# Nanobody mutations against an ArsR family regulator

The target was a DNA-binding transcriptional regulator of the ArsR family, from Actinomycetes.

Target sequence: MRYRHPDRDQIRIDGVLSALGHPVRLAAVRVLDQGGRRNCGSVLEALGVAAKSTMTHHWRVLRESGVIRQEPSGRENLLTLRRDDLDARYPGLLDAALAGARTDGAEPSDAPSTSGGDARSTTGDRPRPQAGPGSTR

Starting nanobody, numbered sequentially along the chain: QLQLVETGGGLVKPGGSLRLSCVVSGFSSNNYAMAWVRQAPGKELEWVSSILARYGETYYEDSVKGRFTISTDNAKNTLYLQMSSLKPEDTAVYYCARYDFSALKYKYWGQGTQVTVSS

Co-folded model of the target and the binder:
């Protein structure tokens, strides 16, 4: 089934800001900005916070606002960030949003606190006493 | 000092119910994505449920949807997992965890609480 996407000239600023105004959607956009074209499953695995069925809503919000393109490719859906369209319509907006997302995700003084916290503070390993964020593989 | 402490595990018969609690200190659970993740003996970690309390959103793995309910009590800074219609395959250590949107992974974990579903 083909998905509907607004043409560049149909993209609206309020739709884009609304779509980016959620931490799960911002995180998904960050993944797409770094990884280029990715299938839905790959993005979902990178996020680790939501079920596939729940992400359908987030994909629709991002798609209908013009932030992403979702296209069938065989048995997969491929997602890409519509960076060229967004940059043409709103120069600097996407980069500012992504910079903000990186800032907000950090603990206060993120660099030193991630290594020195009482809880697990580093990359995820299997859970253990006061350690082991869930790096599954 | 960040701390996550799970309680409420135990032995229950199939079809039974349990409520897990995770008392959070050192941060407000309402400001972060919080989750329950479980590990059955000899198996990999499996995400169970997440809550983004600030946004009023809950997420469930398909096999627990309709049987488990994640919630928070902001006044007590406590995360809950209400489990009903429990099955032997729900047997696992259940961990409370905080998701880090900067690192895109679970960064802080509790010690876990054992849930055993057996006749």

Every structure and binding outcome described here was predicted by computation, and none was measured.

## CDR2 beside target H22 and T54

Changing Y to M at position 59 of the nanobody was predicted to leave affinity about the same. The tyrosine had rested against target A50 and T54 and formed a hydrogen bond with target H58. In a shifted pose, methionine kept the packing without the bond, which suggested that the bond was dispensable. The starting design remained the parent.

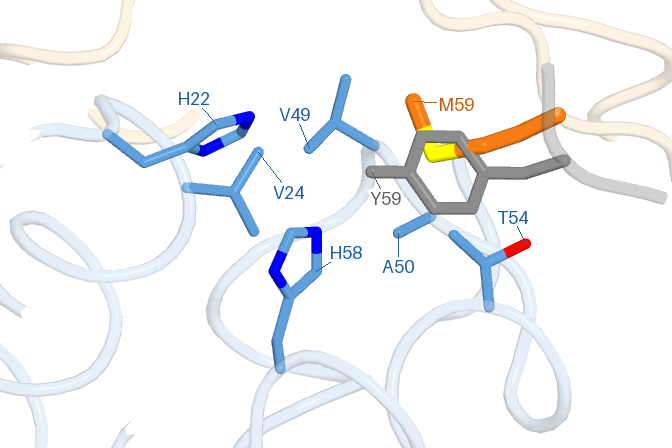
Y to M at position 59, with the old side chain in gray, the new one in orange, and target residues including A50, T54 and H58 in blue. Only one of the repeated predictions is pictured each time, with dashes for its possible hydrogen bonds; a bond that most other predictions lack is treated as absent in the text.

The mutant with L to Y at position 52 was predicted to bind far more weakly. Leucine had only grazed target H22, P23 and V24. The tyrosine mutant could not be placed on the target with confidence, so no contacts were available to explain the loss. It was dropped.

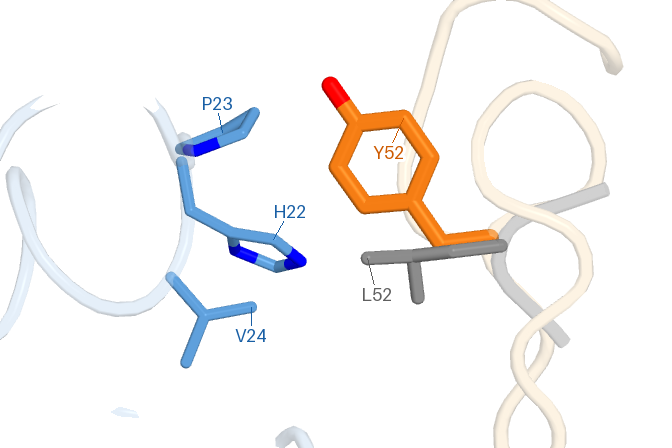
L to Y at position 52, beside target H22, P23 and V24.

## CDR1 and CDR3 around target V49, L47 and E107

A to L at position 33, in CDR1, was expected to enhance affinity. Alanine had made no consistent contact, whereas the longer leucine reached target V49. The binder shifted, giving up the packing of its W47 on target V49, the hydrogen bond from its S50 to that residue's backbone, and the contact of its Y59 with target A50. The new hydrophobic pairing, or the pose that came with it, apparently outweighed those losses. This mutant became the parent.

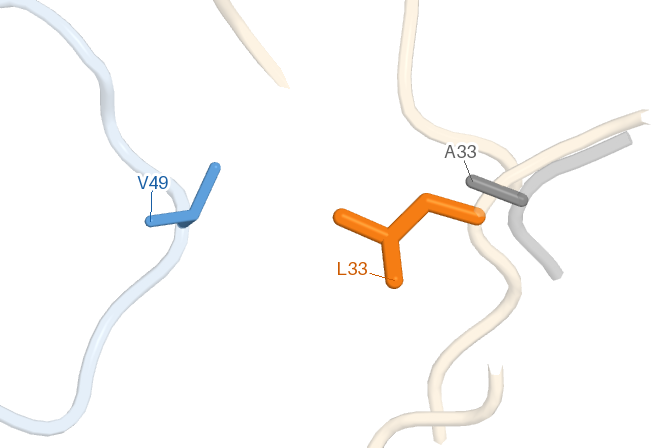
A to L at position 33, beside target V49.

In CDR3, L to R at position 104 was predicted to destabilize the complex. Leucine had lain loosely against a largely nonpolar target patch formed by A27, R30, V31, A46, L47 and G48. Arginine found a hydrogen bond to target Q34, but the pose moved and binder L33 came away from target V49. A positive charge may have been poorly suited to a greasy surface that already held an arginine. The parent was kept.

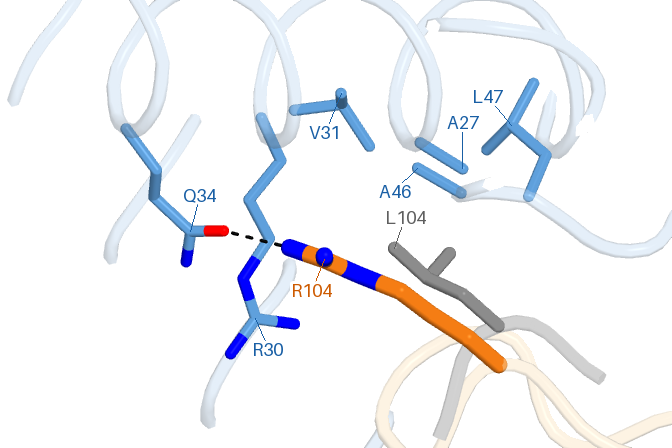
L to R at position 104, with target residues including A27, R30, Q34 and L47.

The predicted effect of Y to H at position 32, in CDR1, was neutral. Tyrosine had brushed target E107, and histidine instead formed a hydrogen bond with target D110. As the binder moved, its R98 lost a salt bridge to target E107, so one polar interaction may simply have replaced another. The mutation was not carried forward.

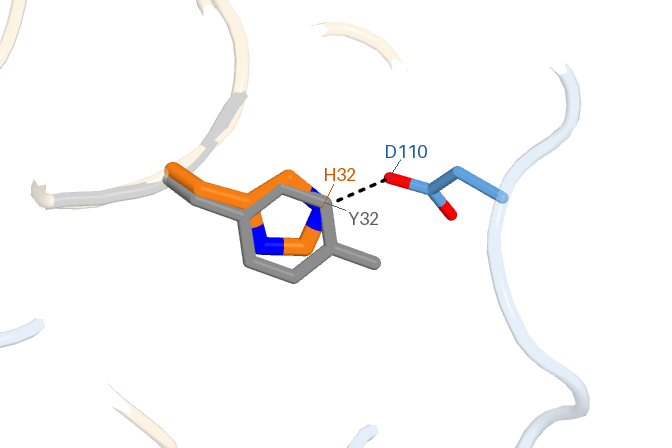
Y to H at position 32 near target D110, with the old binder superimposed on the new pose.

## The contacts with target H22, P23 and L47

E to L at position 57, in CDR2, was expected to reduce affinity sharply. Glutamate had both packed against target H22 and formed a hydrogen bond with it. The mutant gave no reliable pose, but a leucine side chain cannot make that bond, and the histidine's loss of a polar partner was a plausible cause. Glutamate stayed.

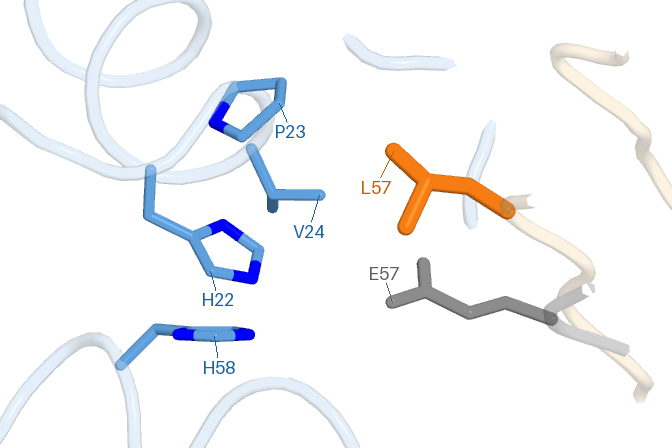
E to L at position 57, with target H22, P23, V24 and H58.

With Y to L at position 99, in CDR3, the nanobody was predicted to bind more weakly. Tyrosine had formed a hydrogen bond to the backbone of target L47 and packed against target L47 and V49, whereas leucine only skimmed L47. In the altered pose, binder W47 and Y59 gained contacts around target G48 and V49, but binder L33 lost target V49 and binder F101 lost target V24. Hydrophobicity alone seemed a poor substitute for tyrosine's reach and hydrogen bonding, and the parent was retained.

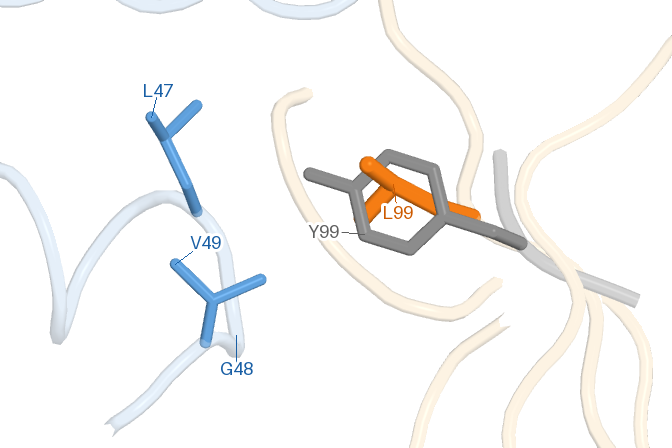
Y to L at position 99, beside target L47, G48 and V49.

Y to G at position 55, in CDR2, had a negative predicted effect. The ring had covered target H22 and P23, and glycine made no lasting contact. Binder F101 also slipped off target V24. Aromatic rings pack well against histidine and proline, so the missing surface probably mattered, although glycine may also have loosened the loop. This mutant was set aside.

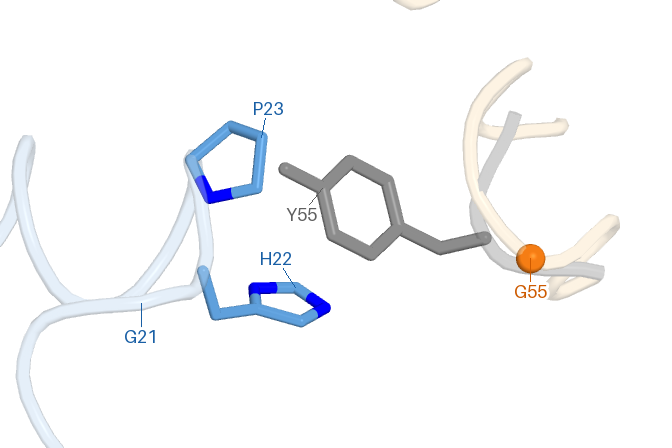
Y to G at position 55, beside target G21, H22 and P23.

## The CDR2 face and CDR3 position 100

Together, L to F at position 52 and Y to S at position 59 were predicted to stabilize the complex. Where leucine had made only glancing contact with target H22 and P23, phenylalanine packed against both and against target V24. Serine replaced tyrosine's packing on target T54 with a hydrogen bond. The pose shifted, and the salt bridge from binder R98 to target E107 disappeared.

Neither mutation was tested alone, so either or both could have supplied the gain. The contrast with tyrosine at position 52 suggested that the site accepted a ring but not an added hydroxyl, though that earlier mutant also differed at positions 33 and 59. The double mutant, still carrying L33, became the parent.

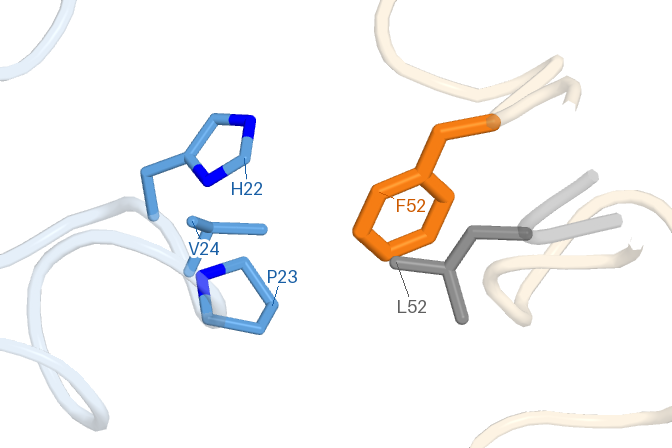
L to F at position 52, beside target H22, P23 and V24.

Combining S to L at position 59 with D to H at position 100 was expected to reduce affinity greatly. Leucine still touched target T54 but could not keep the hydrogen bond. Aspartate had had no regular partner, while histidine bonded to the backbone of target G105 and packed against target E107. In the shifted pose, binder R98 regained its salt bridge and binder Y99 lost target V49. The new contacts apparently did not make up for those lost, but the cost could not be assigned to either mutation. Both were discarded.

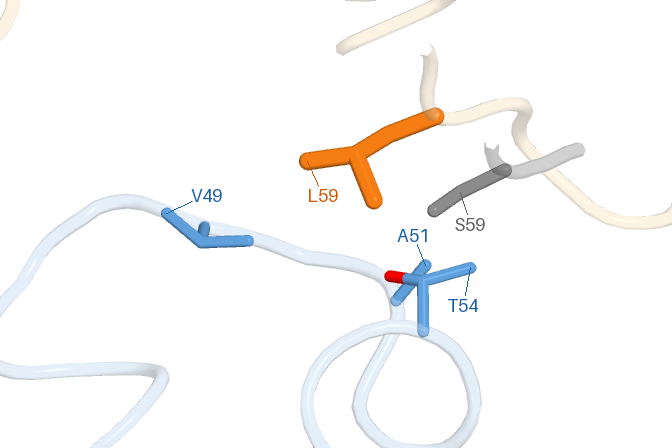
S to L at position 59, with target V49, A51 and T54.

Y to L at position 55 was predicted to destabilize the complex severely. Leucine held on to target H22 but lost target P23, and binder R98 again paired with target E107 as the pose moved. Taken with the glycine mutant, this pointed to a need for a ring broad enough to span both target residues. The contacts did not explain why leucine cost more than glycine, which had been tested in a different parent. Tyrosine was retained.

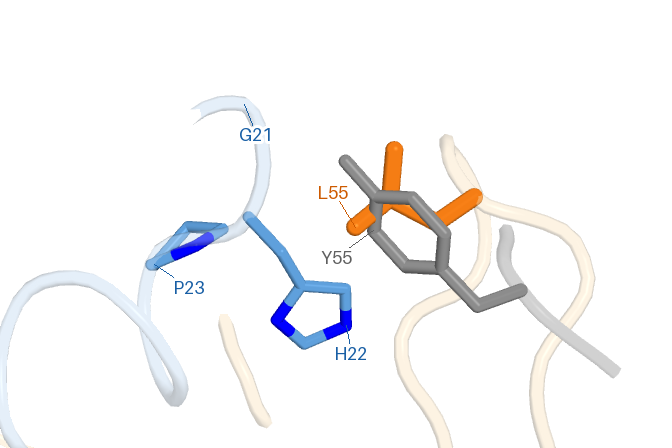
Y to L at position 55, beside target G21, H22 and P23.

## CDR3 positions 103 to 107 and the edge of CDR1

A to R at position 103, paired with K to L at position 107, left predicted affinity essentially unchanged. Neither alanine nor arginine at 103 engaged the target consistently. Lysine at 107 had also been free in the parent, and leucine just reached target G124 in a shifted pose. The pair was not adopted.

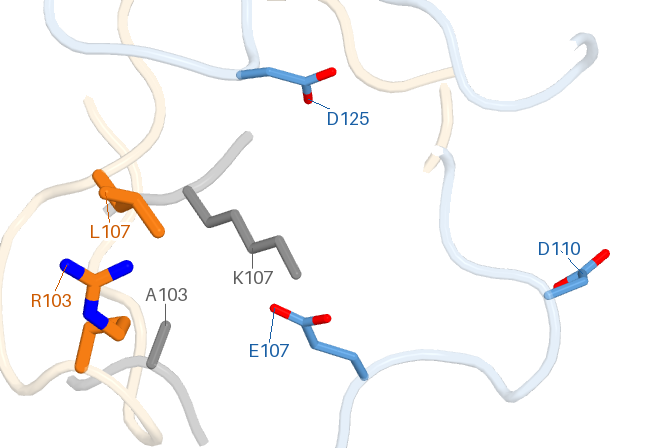
A to R at position 103 and K to L at position 107, with target E107, D110 and D125.

The mutant carrying N to S at position 30 and K to L at position 107 was expected to bind about as tightly as the parent. Position 30, in CDR1, had no stable contact before or after. The pose moved, but the leucine only brushed target G124, D125 and R126, probably too lightly to matter. The parent stood.

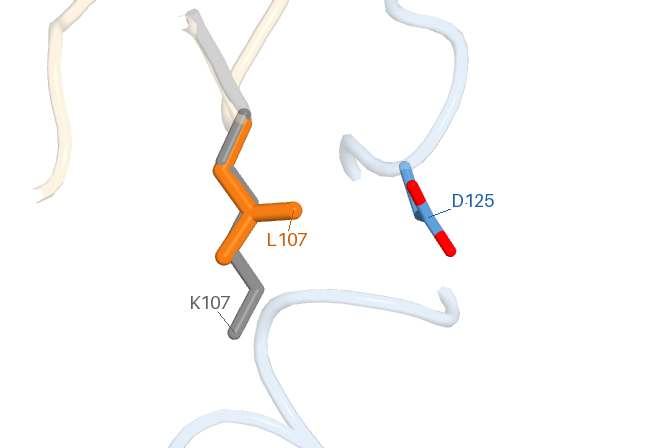
K to L at position 107 near target D125, with the old binder superimposed on the new pose.

On its own, K to L at position 107 had no appreciable predicted effect. Although the pose shifted, neither residue held a contact. The lysine had formed a salt bridge with target D110 in the starting design, but its charge appeared unnecessary in this parent. The mutation was left out.

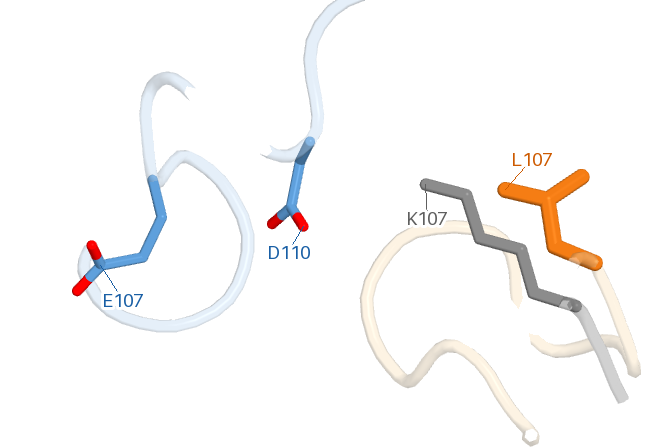
K to L at position 107, with target E107 and D110.

For L to F at position 104 with Y to Q at position 106, the predicted effect was strongly negative. Phenylalanine extended the packing from target L47 to target A27, R30 and V31 as well. Glutamine exchanged tyrosine's faint contacts with target G48 and T136 for a hydrogen bond to target S121.

Neighboring contacts rearranged as the pose moved. Binder F101 left target P23 and picked up target L47 and V49, binder K105 met target A46, and binder Y99 lost both its hydrogen bond and its packing at target L47. The larger ring may have displaced Y99, but the two mutations were never separated. Neither was kept.

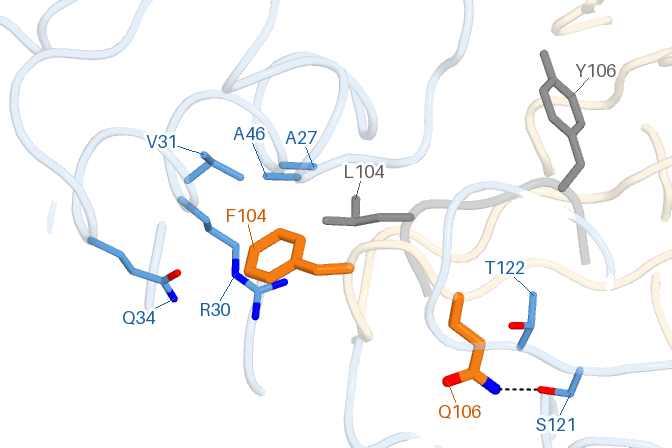
L to F at position 104 and Y to Q at position 106, with target residues including A27, R30, V31 and S121.

## The interface as a whole

The best design carried A to L at position 33, L to F at position 52 and Y to S at position 59. It was predicted to bind far more tightly than the starting nanobody, with moderate confidence in the modelled interface.

Final nanobody: QLQLVETGGGLVKPGGSLRLSCVVSGFSSNNYLMAWVRQAPGKELEWVSSIFARYGETSYEDSVKGRFTISTDNAKNTLYLQMSSLKPEDTAVYYCARYDFSALKYKYWGQGTQVTVSS

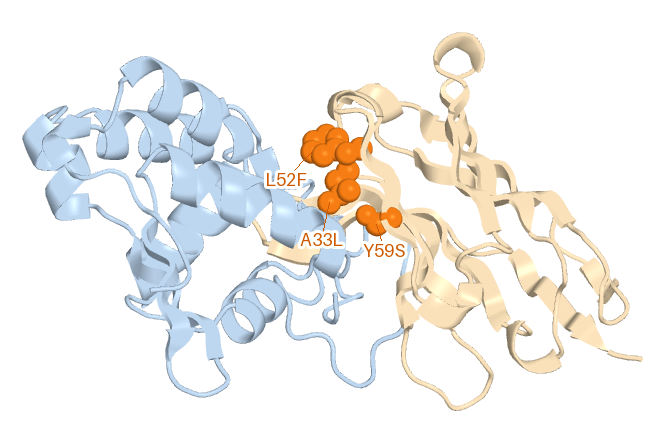
The final complex, with the target in pale blue, the binder in pale orange, and side chains that differ from the start as orange spheres.

The predictions favored aromatic cover over target H22, P23 and V24, supplied by binder F52, Y55 and F101, with binder E57 as a hydrogen-bonding partner for the histidine. At target L47 and V49, they favored a tyrosine at binder position 99 that could both pack and bond to the backbone, supported by leucine at 104. Leucine at binder position 33 helped when introduced, although its contact with target V49 was not among the steady ones in the final model. A small hydroxyl side chain at 59 suited target T54, with the caveat that it arrived together with F52. Binder W47, S102 and W109 added packing but were never mutated.

The predictions disfavored tyrosine at binder position 52, loss of the ring at 55, leucine at 57 or 99, and arginine at 104. They gave little reason to pursue position 107 or the salt bridge to target E107. Above all, they favored preserving the contacts around target H22 and those of binder Y99 over adding new ones elsewhere.